# A minibinder for an XRE family transcriptional regulator

The target is an XRE family transcriptional regulator from Nitrospira.

Target sequence: MRKKGYEIGGRNVFEDLGLPNADEHVIKAQLVFKIETIMKRRHLTQREAAALFGVRQPDISNMLRGAFRQFSVERLLRFLVKLDHDVDIVVRPHRAKTYAAALHVS

Starting binder sequence: PSEEERILAALDELEAEFGDPDLPPAERVRRLLEDPDIRAIAEERQPEIVAAIDRGEPVDPEDLLDAMHFLLLKKAQRRVEAEQ

Computed backbone of the complex, before any changes:
């Protein structure tokens, strides 16, 4: 299995791609959703996840209740890697003319 | 498509419905709270946001946007679960 993760050198992915900041909140929510789904599947407690991610347990509690301002997209991507998930960043030409190009999580 | 893929697709639809950039974040959250299922989630997970919205008190827009997208995702998740 080939690993296609992208390591960010000195800037977050949003800045490197030049995408509007308005999408950051929705991207964070989608990444937190994936983290929560994996934690549930692996039966990880919030305390165990905090230890794995190198944060405090209250930080995980806040993340999972929708208070994730302190977590950058980069940090959330790193949490997914710590959960043994590969992260691929795929950039494609925008083909539609009726709406602007956007960032999304799949 | 997987359950996760269906949830993310439902989220895209909800973002289009509730993501009017001309509305202040507080108004967008207030409209979401009109859905009793969403309000129950918010009362459990974000009680300080619900209280502030109900009292008309200001909340940092960045916190409201995080809360809004979290609630939309939970609504999307419940929509997909109900289809099963």

All structures and binding outcomes here are computed predictions, and none comes from an experiment.

## Around target H25 and V26

The first design makes the change D66T in helix 5 of the starting binder, and predicted binding is reduced. Binder D66 hydrogen bonds to target H25 and the backbone of target R69, and rests against target F68. Threonine keeps only the F68 contact, which suggests that the carboxylate's hydrogen bonds matter. The starting binder remains the reference, meaning the best design so far, on which each new one is built and against which it is judged.

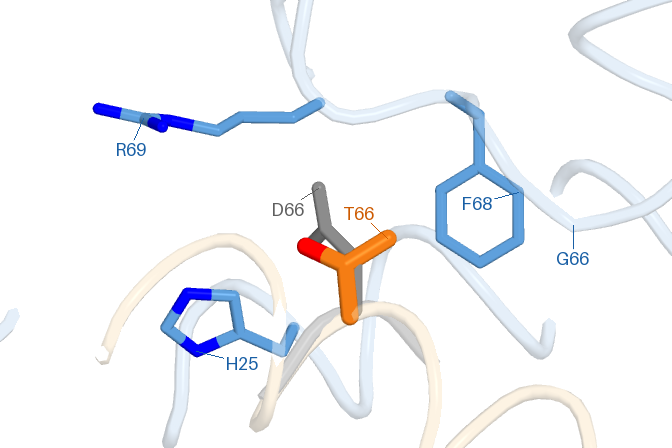
D66T beside target H25, G66, F68 and R69, with the old binder laid onto the new pose, the old side chain in gray, the new one in orange and target residues in blue. These views use one predicted model apiece and draw its polar contacts as dashes; the description keeps to bonds found in a majority of the models.

Pairing L11W in helix 1 with E62I in helix 5 gives a predicted loss. Tryptophan extends the leucine's contact with target Q30 to V26 and A29. Isoleucine stays against target H25 and R69 and reaches P20, but cannot make the glutamate's hydrogen bond to H25. Touching more of the target does not guarantee a gain, and either change could be responsible here.

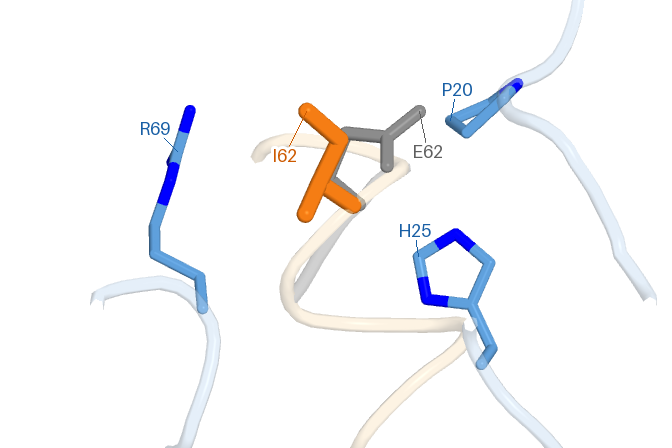
E62I with target P20, H25 and R69.

With E15Y in helix 1, the binder is far less likely to bind, by the model. The glutamate only grazes target V26, yet the variant cannot be placed on the target with confidence. So faint a contact does not explain a loss this large.

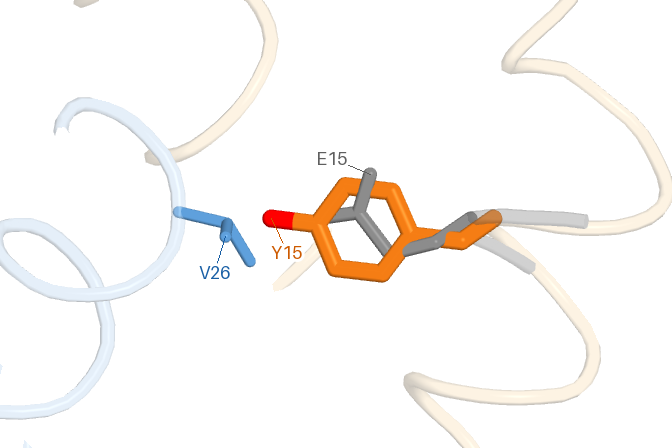
E15Y near target V26, with the variant laid onto the reference pose.

## Around target F33 and R65

I7W, also in helix 1, brings a large predicted loss. Binder I7 lies against the ring of target F33, and with tryptophan no reliable binding pose emerges. The bulky indole may not fit a space that suits a compact, branched side chain.

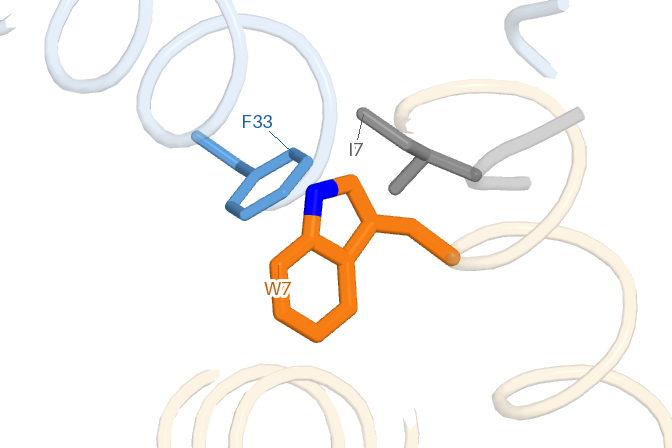
I7W beside target F33.

Q46Y changes the loop between binder helices 3 and 4, and predicted binding is greatly reduced. The glutamine hydrogen bonds to the backbone of target R65, while the variant's placement is uncertain. A rigid ring probably cannot put its hydroxyl where the flexible amide reaches.

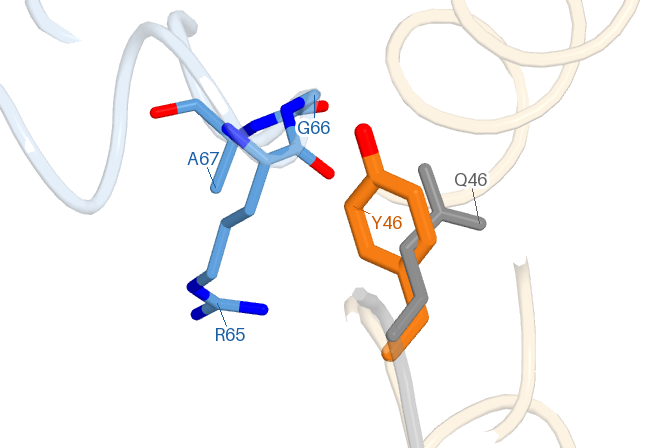
Q46Y laid onto the reference pose, with target R65, G66 and A67.

The next design carries L73W in helix 5 and is much less likely to bind, by the model. Like I7, binder L73 sits against target F33, and again tryptophan leaves no convincing complex. Crowding is a plausible cause.

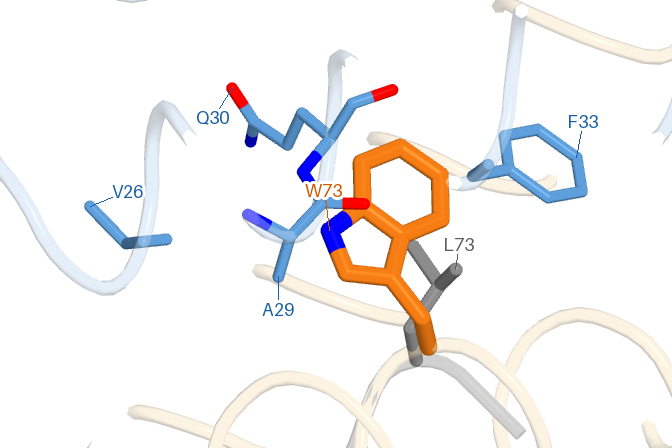
L73W on the reference pose, among target V26, A29, Q30 and F33.

At the same position, L73D gives a large predicted loss. There is no dependable pose to inspect, but aspartate would replace the nonpolar contact with target F33 by a charge that is costly to take out of water. Taken together, the two variants suggest that position 73 needs both moderate size and hydrophobic character.

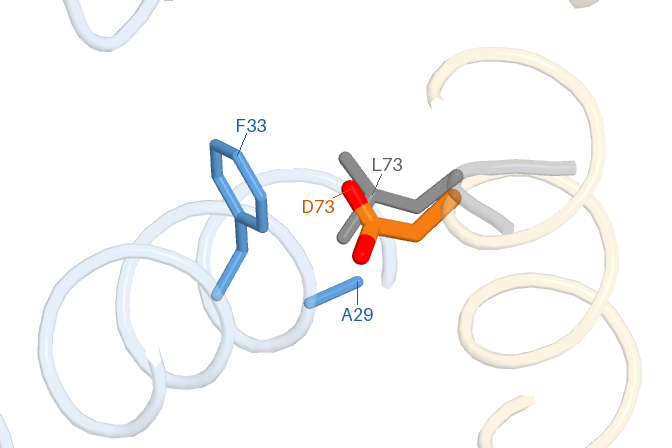
L73D on the reference pose, next to target A29 and F33.

## The target stretch from L64 to R69

When E62D and D66W are combined in helix 5, predicted binding is sharply reduced. Both original acids hydrogen bond to target H25 and contact R69, and the variant finds no clear position. Tryptophan cannot reproduce the bonding of D66, which fits the earlier threonine result, but shortening residue 62 may also contribute.

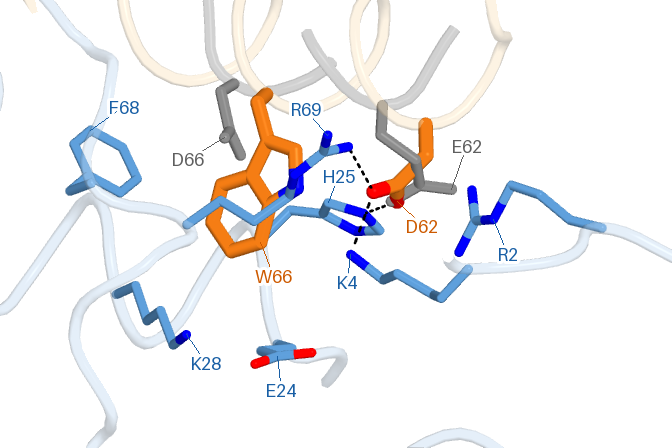
D66W and E62D with target residues including H25, K28, F68 and R69.

E62R with F70Q, both in helix 5, produces a large predicted loss. In the reference, F70 covers target L64, R65 and G66, and E62 lies by target H25 and R69. The new complex is too uncertain to read. Arginine could repel target R69, and glutamine gives up a broad aromatic surface, but these effects cannot be separated.

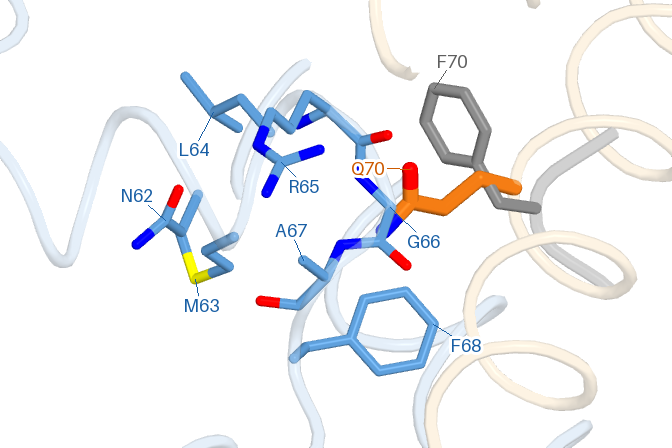
F70Q laid onto the reference pose, along target residues N62 to F68.

Combining E48D in helix 4 with D66N in helix 5 makes the binder less likely to bind, by the model. The shorter acid at 48 loses its salt bridge to target R65. Asparagine at 66 still touches target F68 but drops the hydrogen bonds to target H25 and the R69 backbone. Both changes look conservative, yet keeping only the charge or only the shape does not preserve these interactions.

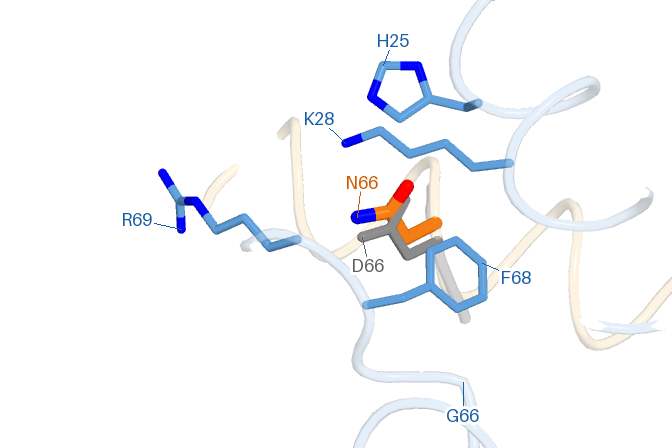
D66N with target H25, K28, G66, F68 and R69.

R45Y in helix 3 comes with Q46F in the adjoining loop, and predicted binding is greatly reduced. The original pair hydrogen bonds with target L64 and R65, whereas the aromatic pair yields no trustworthy pose. Since a ring at 46 alone is already very costly, this design says little about position 45.

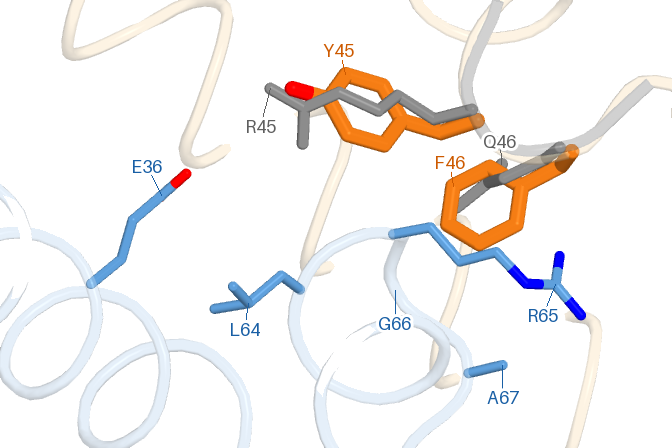
R45Y and Q46F on the reference pose, with target E36, L64, R65, G66 and A67.

## Along the target helix from H25 to K34

L11F in helix 1, together with E34A in helix 2, gives a predicted gain. Phenylalanine keeps the leucine's contact with target Q30 and adds target V26, a nonpolar partner for its ring. Binder residue 34 has no lasting target contact before or after. Better packing at 11 is a reasonable guess, though neither change is tested alone, and the earlier design containing L11W shows that extra contact need not suffice. Both changes enter the reference.

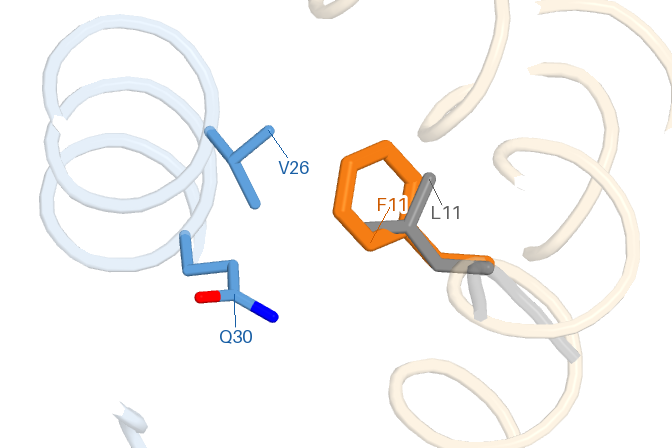
L11F with target V26 and Q30.

On this new reference, E4R in helix 1 and F70E in helix 5 bring a large predicted loss. Binder E4 leans on target F33 and forms a salt bridge with K34, while binder F70 lies over target R65 and G66. The variant has no well-defined pose. Reversing the charge at 4 and replacing the ring at 70 with an acid could each be harmful.

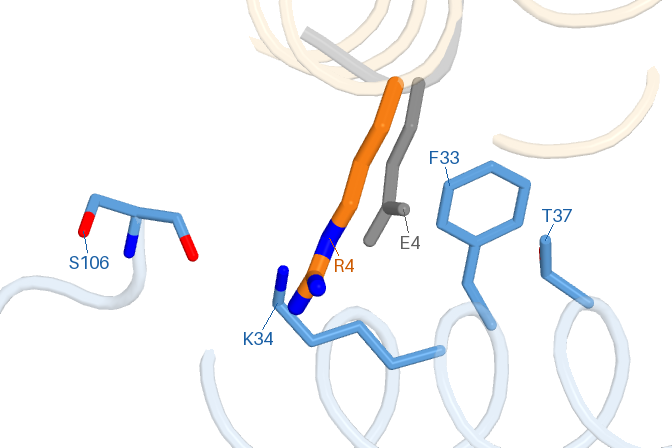
E4R laid onto the reference pose, near target F33, K34, T37 and S106.

E4K alone leaves the binder far less likely to bind, by the model. Again no reliable complex forms, so a positive charge at 4 appears sufficient for a large loss even with F70 intact. The likely reason is that attraction to target K34 becomes repulsion.

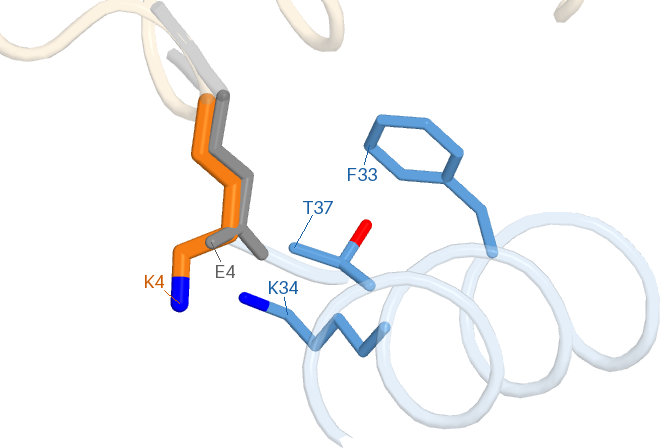
E4K beside target F33, K34 and T37.

With E62Y and D66A in helix 5, predicted binding is reduced. Tyrosine stays against target H25 and R69, exchanging a hydrogen bond to H25 for one to target K28. Alanine retains only the contact with target F68, as threonine and asparagine do. The new bond at 62 apparently does not make up for those given up.

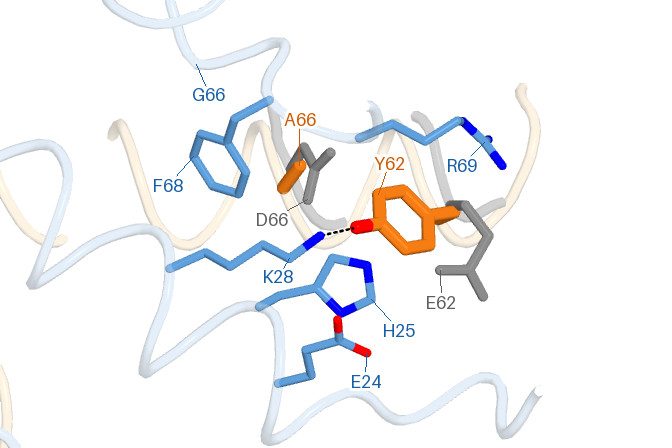
E62Y and D66A with target E24, H25, K28, G66, F68 and R69.

L8Y in helix 1 and L65Q in helix 5 together give a large predicted loss. Tyrosine keeps the leucine's contacts with target Q30, F33 and S106, adding K34 and a hydrogen bond to the Q30 backbone. Glutamine at 65 still meets target H25. Elsewhere, binder Q77 gains contact with target F33, binder E15 loses target V26, and binder R45 comes near the like charge of target K40. That repulsion or the burial of polar groups may hurt, but the contacts do not clearly account for the size of the loss.

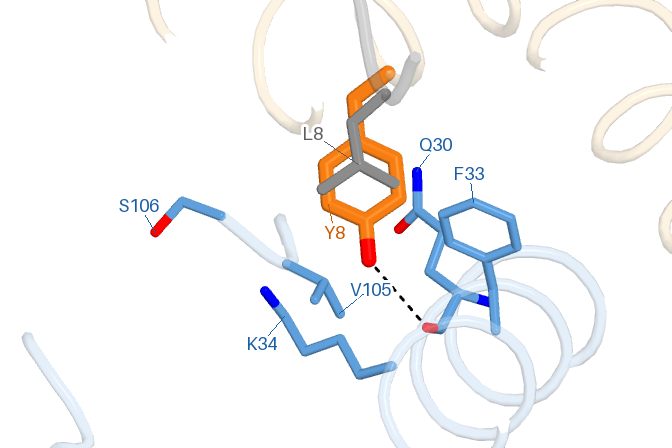
L8Y among target Q30, F33, K34, V105 and S106.

## Contacts at target R65, H25 and F33

R45K in helix 3 and L65G in helix 5 make the binder more likely to bind, by the model. Lysine still lies against target R65 and hydrogen bonds to it through its own backbone, but lacks the arginine's bond to the backbone of target L64. Glycine gives up the leucine's packing against target H25, only brushing it and L19. These lost contacts do not explain a gain, although the pose shifts and may allow a better overall fit. Both changes are carried into the reference.

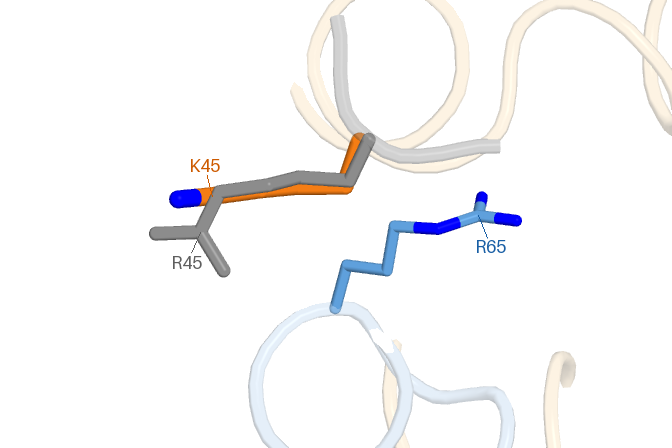
R45K beside target R65, with the old binder laid onto the new pose.

For D66E with Q77L, both in helix 5, predicted binding is greatly reduced. In the reference, D66 now has a salt bridge to target K28 alongside its contacts with H25, F68 and R69, whereas Q77 just skims target F33, E36 and K40. The variant cannot be positioned reliably. Glutamate's extra carbon may push the carboxylate past its partners, though Q77L could share the blame.

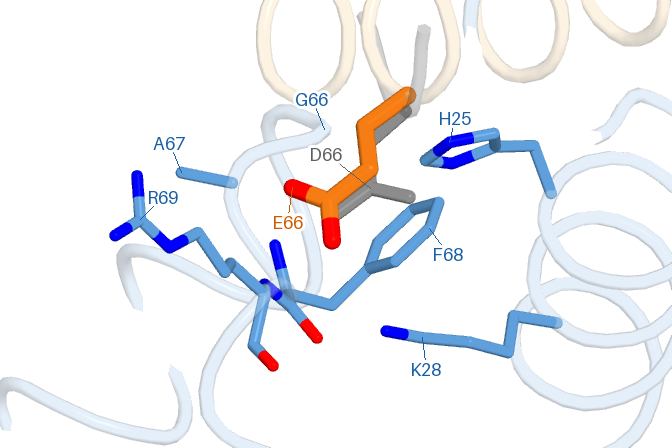
D66E on the reference pose, with target H25, K28, G66, A67, F68 and R69.

With L8F in helix 1, predicted binding is improved. Phenylalanine keeps the contacts with target Q30, F33 and S106 and extends to K34 and V105. The pose shifts, and binder E4 and Q77 now pack against target K34 and F33 respectively. A larger nonpolar surface seems to suit this site. The contrast with L8Y could reflect tyrosine's hydroxyl, but that design also carries L65Q and comes from an earlier reference. L8F is kept.

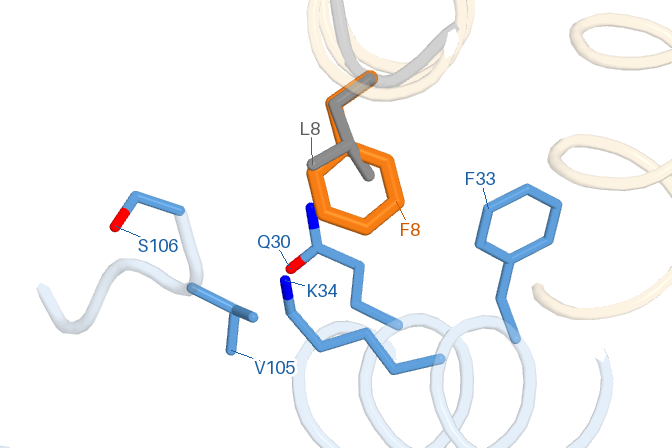
L8F with target Q30, F33, K34, V105 and S106, with the old binder laid onto the new pose.

## The whole interface

The best design overall combines L8F, L11F, E34A, R45K and L65G. By the model, it is far more likely to bind than the starting binder, and its interface is predicted with confidence.

Final binder sequence: PSEEERIFAAFDELEAEFGDPDLPPAERVRRLLADPDIRAIAEEKQPEIVAAIDRGEPVDPEDLGDAMHFLLLKKAQRRVEAEQ

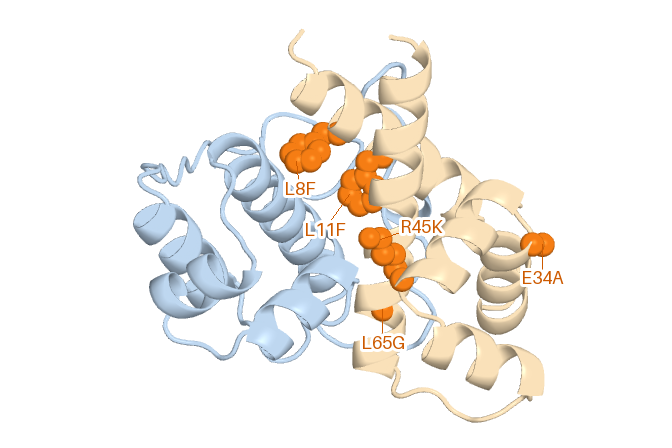
The final complex, with the target in pale blue, the binder in pale orange and side chains that differ from the start as orange spheres.

The predictions favor a fitted hydrophobic face against the target helix bearing V26, Q30 and F33. On the binder, this means phenylalanine at 8, probably phenylalanine at 11, and the smaller I7 and L73 against target F33. Binder F70 adds an aromatic surface over target L64 to G66 and F68, though its replacements are tested only alongside other changes.

Around this face, the predictions favor polar side chains of particular length and charge. Binder D66 engages target H25, K28 and the R69 backbone, and every design that replaces it is a predicted loss. Binder E4 pairs with target K34, while binder K45, Q46 and E48 hold target R65. Salt bridges from binder D60 and D63 to target R69, and from binder K74 to target E36, are present but untested.

The changes to avoid, by the model, are tryptophan at binder positions 7 or 73, an acid at 73, a positive charge at 4, an aromatic ring at 46, tyrosine at 15, and giving up the aspartate at 66.